# Minibinder design against hypoxanthine-guanine phosphoribosyltransferase

The target is hypoxanthine-guanine phosphoribosyltransferase from Chloroflexota.

Target sequence: MHLLWAFEEVQAAIRQVAKSIDDLYSGDQAVNLVPVLTGAMPFCSGLAMELERLTPGKWCIAPVFVSTYLDDGLVREPMIEFPSKFNESIDPHSPVVIIDDLLDTGATMGHLVQEFKRGGFEEVAVCVLVDKPSARKIDLSPDFCGLVSDSDAWLVGYGMDTEKRYRALDGIYTLEQAPSQPDQKQLDFQIE

Starting binder sequence: HRVRLSRAQIRFMKDLFDLLAEHFDDPDEIRERLVESEEMLQAFIASAVLFVPSDGSDAVEYTYDEVRELLGDFLADWAARQ

Backbone model:
């Protein structure tokens, strides 16, 4: 396991992303932050804290869950699972920023962007802690990105896990070996 | 699996729990999503450890089962305030 970004580097990246979001939406009265739970929770916690420090009271948190339950052993497209009060959490007249820990193939995030656009949101942005453009399978780039990985190595820490381990590492690490259980976002949403 | 948590980190977890719980109507849904999920338990721990400084002086070691009990207590407290 090799350290890629230390705690202070990740924290600085989060502050930079927060400033970029705050600057871009300076003309808006409210912005919806849509964290993709569970993976985005640590990143979004830090991001939302910094955004609230920059401009108090502007940021509406509207979490979603995404699952990839396999039927007949086949990978299905991602399913968005909304909390029961999602319609009360989201402001239908404000921009949406979808927040995730990692952008790899882009399949899940691309699906989410399209679902929100179909729901009538004209401004839908993508925000990730880590962009992994070498893994990209679709034409998608993040609008906001904290860090860029230029390798195919598996990432853990800051909420990213393998085999339900390493989420609470205070940095981002690479693993030397691919995980034996690819139930993580880095492989979960490949279109087959 | 074990983790050391300070009082400040536990308070952060409670505040985060209360924020997330607002997005659900049903205490049973909150329990399923926020208390019973091992992935969510790990995410609460990760969020607290990463964003709340700890001097270690009041940190206590918890098992994951004990953290789940804390989350269950947060749900009970949240429900009592509804």
């Amino acid at each position: 396991m090799h350290l890629l970004w230390a705690f202070e580097e990740v924290q600085a990246a989060i502050r930079q992303v927060a400033k970029s979001i705050d600057d871009l939406y300076s003309g808006d009265q409210a912005v919806n932050l849509v964290p993709v739970l569970t993976g985005a929770m640590p990143f979004c916690s830090g991001l939302a804290m910094e955004l609230e420090r920059l401009t108090p009271g502007k940021w509406c948190i509207a979490p979603v869950f995404v699952s990839t339950y396999l039927d007949d052993g086949l990978v299905r497209e991602p399913m968005i699972e909304f909390p029961s009060k999602f319609n009360e959490s989201i402001d239908p007249h404000s921009p949406v920023v979808i927040i995730d820990d990692l952008l790899d193939t882009g399949a899940t995030m691309g699906h989410l962007v399209q679902e929100f656009k179909r729901g009538g949101f004209e401004e839908v942005a993508v925000c990730v802690l880590v962009d992994k453009p070498s893994a990209r399978k679709i034409d998608l780039s993040p609008d906001f990105c904290g860090l860029v990985s230029d390798s195919d190595a598996w990432l853990v820490g800051y909420g990213m896990d393998t085999e339900k381990r390493y989420r609470a590492l205070d940095g981002i690490y690479t693993l030397e070996q691919a995980p034996s259980q690819p139930d993580q976002k880095q492989l979960d949403f490949q279109i087959e | 699996h074990r983790v050391r948590l300070s009082r400040a980190q536990i308070r952060f977890m409670k505040d985060l729990f209360d924020l997330l719980a607002e997005h659900f109507d049903d205490p049973d849904e909150i329990r399923e999503r926020l208390v019973e999920s091992e992935e969510m338990l790990q995410a609460f721990i990760a969020s607290a450890v990463l964003f709340v400084p700890s001097d270690g002086s009041d940190a206590v070691e918890y098992t994951y089962d004990e953290v789940r009990e804390l989350l269950g207590d947060f749900l009970a407290d949240w429900a009592a305030r509804q």

All structures here are predictions, and the effect of each sequence change is computed from them rather than measured.

1. The binder replacements E29D, R33Y and L50A together score below the starting design, which remains the parent. In helix 2, the shorter D29 loses the hydrogen bonds that E29 makes to target S84. Y33 still lies against target F65 but trades a salt bridge with target E81 for a hydrogen bond. In helix 3, L50 touches target F7, Y158 and D170, whereas alanine reaches only Y158. Lost reach at either 29 or 50 could explain the drop.

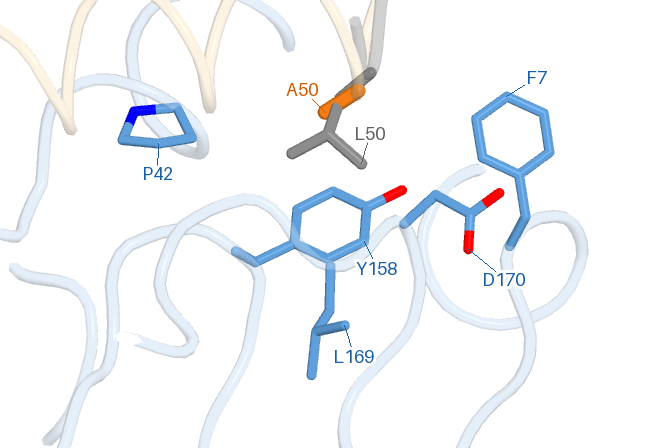
Binder replacement L50A near target F7, Y158 and D170, with the old side chain in gray, the new one in orange and target residues in blue. Throughout, dashed lines are the polar contacts of just the one model drawn; the description keeps to bonds found in a majority of the models.

2. E29N, R33F and L50D give a much poorer predicted binder and are dropped. The binder shifts on the target. N29 makes no lasting contact, and F33 rests on target F65 and E81 without the salt bridge. D50 retains only target Y158, and putting a carboxylate beside aromatic rings and the acidic target D170 is plausibly costly.

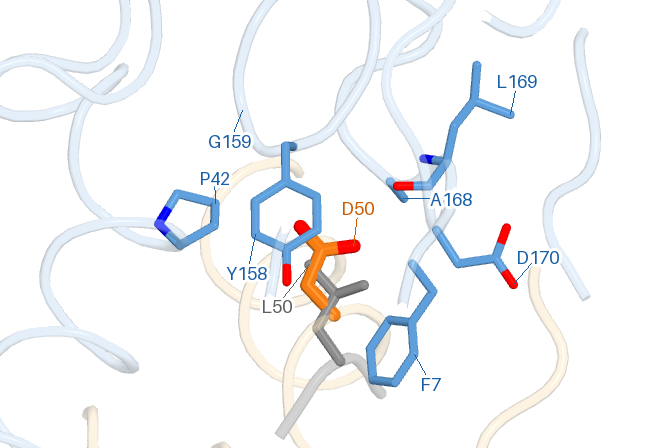
Binder replacement L50D, shown with target F7, P42, Y158 and D170.

3. D25N, M40L and Q42P are computed to be unfavorable, so the parent stays. In the loop after helix 1, N25 removes a negative charge near target E88 and adds a hydrogen bond to target S84, which looks harmless. In helix 3, L40 keeps target T38 and M41 but loses target L37 and F65. Proline at binder position 42 gives up a hydrogen bond to the backbone of target K164 and most of the contact with target R167. It may also strain the helix, since it has no backbone NH.

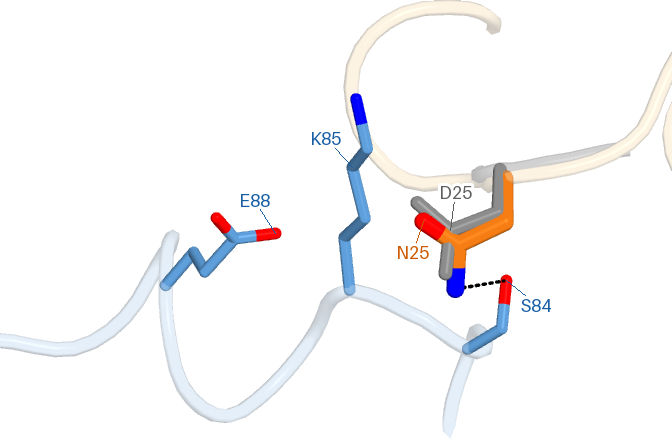
Binder replacement D25N beside target S84, K85 and E88.

4. With H23F, F24G and R33Y, the design scores far below the parent and is not kept. At the end of helix 1, F23 spreads onto target I61 and A62 but cannot hydrogen bond to target S89 as histidine does. G24 removes the ring that sits against target F65 and P83, and probably loosens the loop. Y33 again forfeits the salt bridge to target E81. The extra packing at 23 evidently does not offset the other changes.

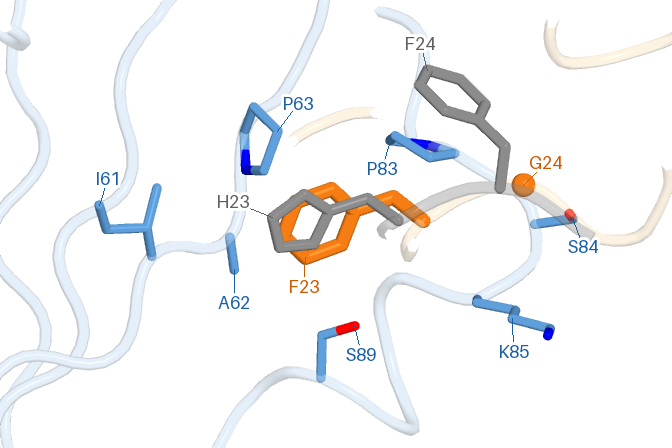
Binder replacements H23F and F24G, with target I61, P63, P83, K85 and S89.

5. L20F, F24P and V49L are computed to be strongly unfavorable and are discarded. No reliable pose is predicted, so the new contacts cannot be read. In the parent, L20 of helix 1 touches target M41, F24 lies on target F65 and P83, and binder V49 has no persistent contact. Crowding at 20 or a rigid proline in place of the ring at 24 are possible causes.

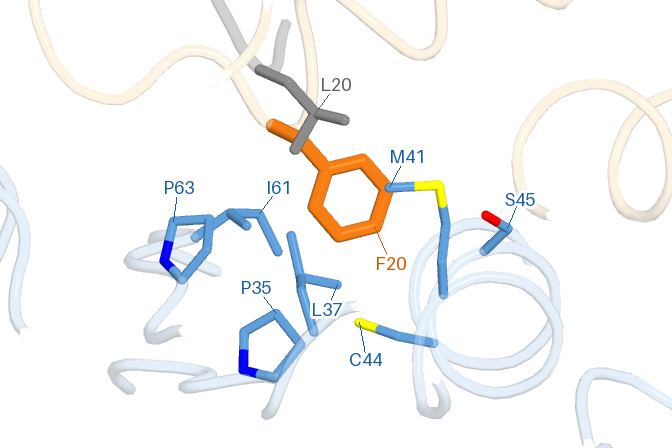
Binder replacement L20F, shown with target L37, M41, I61 and P63.

6. E22W, H23I and F51D score level with the parent, which is retained. W22 only grazes target K85 and S89. I23 keeps the packing on target P63 and P83 and the backbone hydrogen bond to target K85, but loses the bond to target S89. In helix 3, F51 covers a broad patch that includes target Q11, I14, P42, M49 and Y158. The smaller D51 instead hydrogen bonds to target S45 and the backbone of target G46. Polar contacts may thus substitute for the ring, although compensation among the replacements is possible.

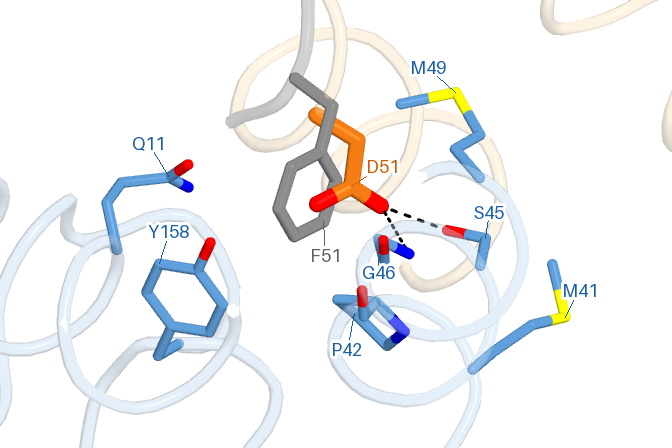
Binder replacement F51D among target Q11, P42, S45, G46, M49 and Y158.

7. H23Q, E32R and M40A make a better predicted binder, and this design becomes the parent. Q23 preserves what histidine does, lying against target P63 and P83 and hydrogen bonding to target K85 and S89. R32 in helix 2, like the glutamate before it, has no stable partner. A40 gives up methionine's packing on target L37, T38, M41 and F65, while binder L20 now reaches target L37. A smaller residue at 40 may let the helices settle differently, but the contacts do not clearly explain the gain.

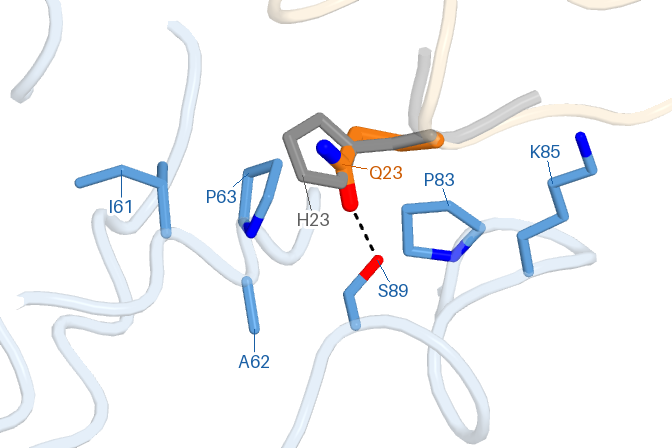
Binder replacement H23Q, with target P63, P83, K85 and S89.

8. L20V, F24Y and L34I score far below the new parent and are not carried forward. V20 keeps target L37 and exchanges target P63 for F65. Y24 has the same partners as phenylalanine, target F65 and P83, and I34 in helix 2 presses more closely on target F65. These contacts do not account for so large a loss. Possibly the β-branched valine and isoleucine suit their helices poorly, or the added hydroxyl is hard to accommodate.

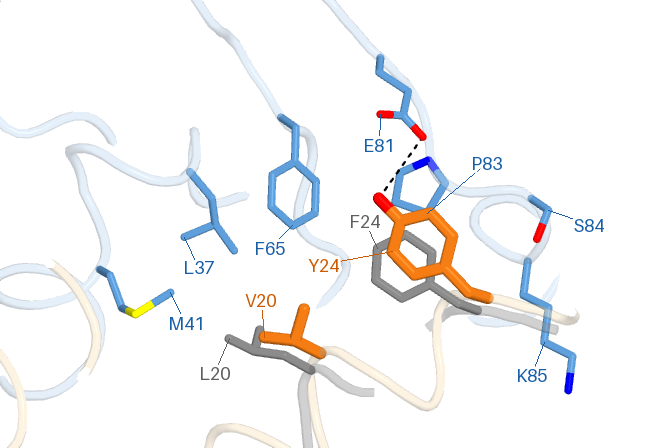
Binder replacements F24Y and L20V near target L37, M41, F65 and P83.

9. R33F, E39D and F51L are computed to be favorable, and all three pass into the next parent. F33 lies on target F65 and E81, and binder R32 takes over the salt bridge to E81. That backup is absent in trial 2, where R33F is part of a much poorer design. In helix 3, E39 only brushes the target, whereas D39 forms salt bridges with target K164 and R167, despite the nearby target D161. L51 covers less than phenylalanine and rests on target S45 and G46. The new charge pairs are a plausible source of the gain, though no replacement is tested alone.

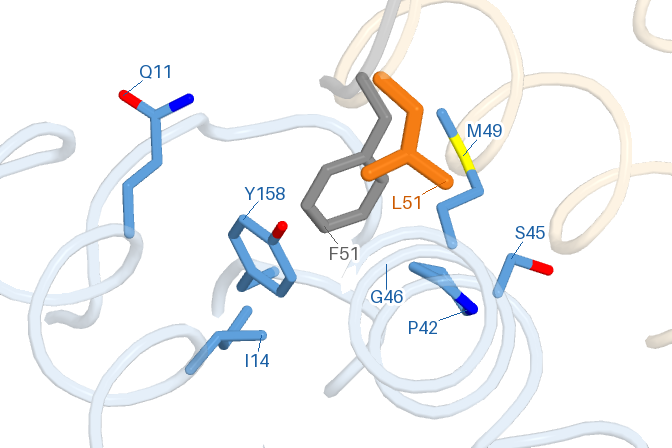
Binder replacement F51L, shown with target I14, P42, S45, G46 and Y158.

10. The design with E22A, A40G and F44D is a poorer predicted binder, and the parent is unchanged. Positions 22 and 40 have only marginal contacts before and after, with target K85 and T38 respectively. D44 largely loses the packing of F44 on target M41 and puts a charge near that nonpolar side chain. Glycine may also weaken helix 3, where binder Q42 loses a hydrogen bond to target R167.

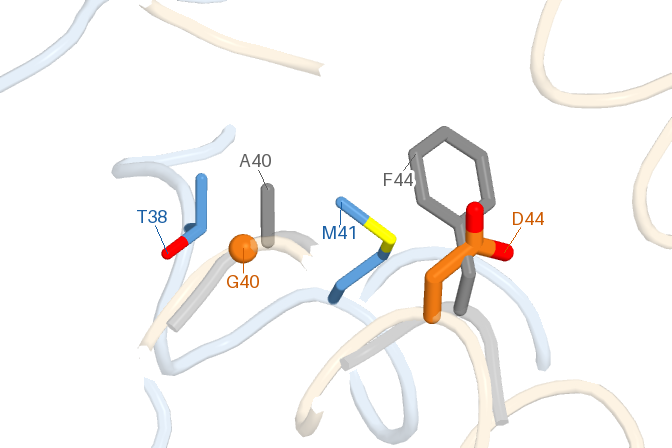
Binder replacements F44D and A40G beside target T38 and M41.

11. D25L, F33E and L51K score well below the parent, a large loss, and are dropped. L25 keeps a backbone hydrogen bond to target S84 but cannot make the side-chain one. E33 places a negative charge beside target E81, and the salt bridge from binder R32 to E81 disappears, so repulsion is a likely contributor. K51 leaves target S45 and lies against target G46 and M49, with no salt bridge to offset its charge.

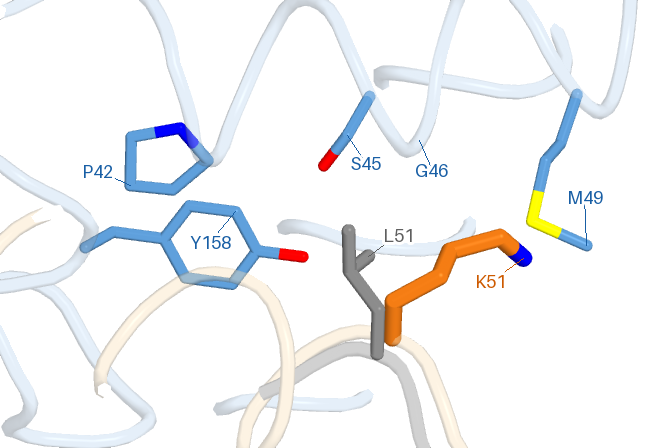
Binder replacement L51K, with target S45, G46, M49 and Y158.

12. F12A, A40I and S47L are computed to be highly unfavorable, leaving the parent in place. In helix 1, A12 loses the contact of F12 with target M49. I40 adds packing on target T38 and M41, while L47 in helix 3, like serine, only skims target M41, P42 and S45. The missing ring may matter, and extra bulk may keep helix 3 from seating well.

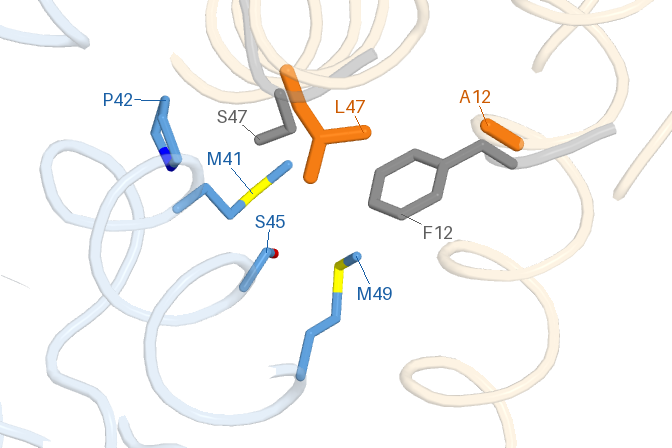
Binder replacements S47L and F12A near target M41, P42, S45 and M49.

13. L19F, F24Q and A43L yield a poorer predicted binder and are not adopted. F19 in helix 1 touches target I61, just as leucine does. Q24 keeps target P83 but loses target F65. In helix 3, L43 extends beyond alanine's partners, target T38 and M41, to target G39, P42, G159 and R167. Given the outcome, this may be crowding rather than a closer fit, or the loss at 24 may outweigh it.

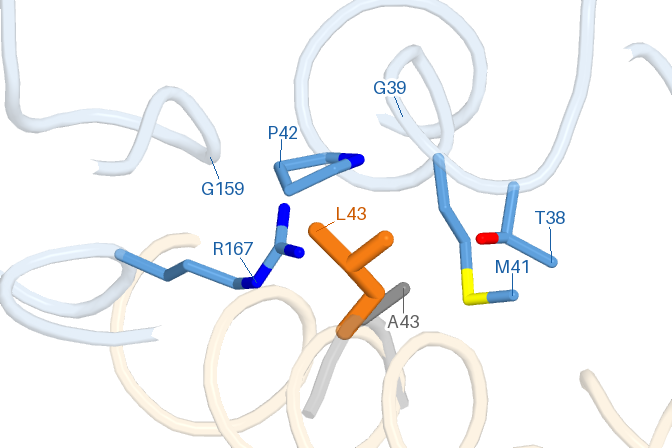
Binder replacement A43L among target T38, G39, M41, P42, G159 and R167.

14. L20M, E38Q and L51Q score about the same as the parent, which stands. M20 has only light contact with target L37, on which leucine packs, and position 38 in helix 3 stays at the fringe of target K164. Q51 hydrogen bonds to target S45, Y158 and the backbone of target P42. As in trial 6, a hydrogen-bonding side chain seems acceptable at 51, with no net gain for the set.

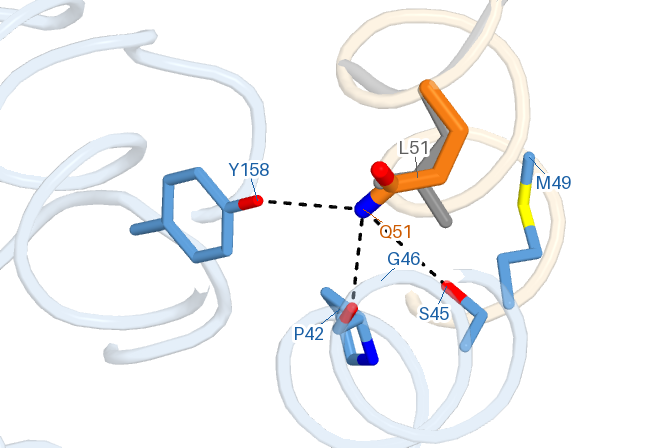
Binder replacement L51Q, with target P42, S45, G46, M49 and Y158.

15. F12Y, L19Y and F33W score below the parent and are not kept. Y12 has weaker contact with target M49 than phenylalanine does. Y19 adds a hydrogen bond to the backbone of target I61, and W33 reaches target S67 as well as F65 and E81, while binder Q42 loses its hydrogen bond to target R167. The larger, more polar rings may fit less well overall despite their new contacts.

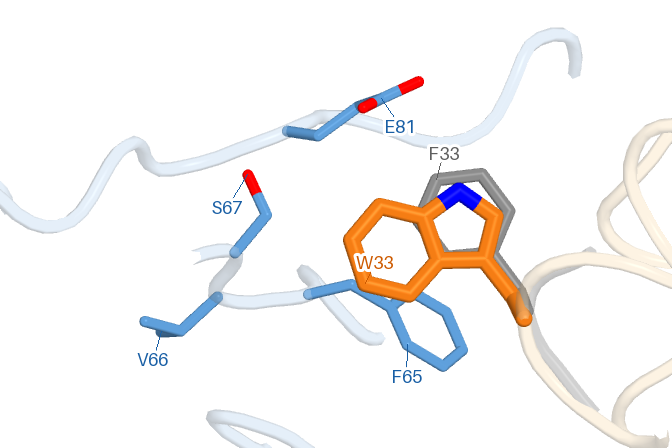
Binder replacement F33W beside target F65, S67 and E81.

The best design is that of trial 9, which carries H23Q, E32R, R33F, E39D, M40A and F51L. It scores far above the starting design, and its interface is predicted with confidence.

Final binder sequence: HRVRLSRAQIRFMKDLFDLLAEQFDDPDEIRRFLVESEDALQAFIASAVLLVPSDGSDAVEYTYDEVRELLGDFLADWAARQ

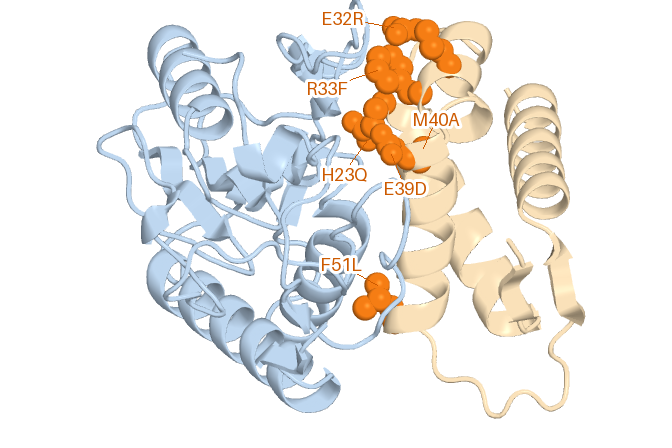
The final complex, with the target in pale blue, the binder in pale orange and the side chains that differ from the start as orange spheres.

Because replacements come in groups, preferences at single positions are inferences. The predictions favor a nonpolar binder face, with F12 on target M49, L16 and F44 on target M41, L19 on target I61, L20 on target L37, and L50 on target P42 and Y158. Binder F24, F33 and L34 gather around target F65, and every design that replaces F24 scores lower.

Around this face, the predictions favor polar partners: Q23 for target K85 and S89, D25 and E29 for target S84, R32 for target E81, and D39 and Q42 for target K164 and R167. Alanine appears to suit binder positions 40 and 43, and position 51 seems to accept leucine, glutamine or aspartate in place of phenylalanine.

The predictions argue against an acid at binder positions 33, 44 or 50, lysine at 51, proline or glycine at 24 or within helix 3, and added bulk merely to gain contacts.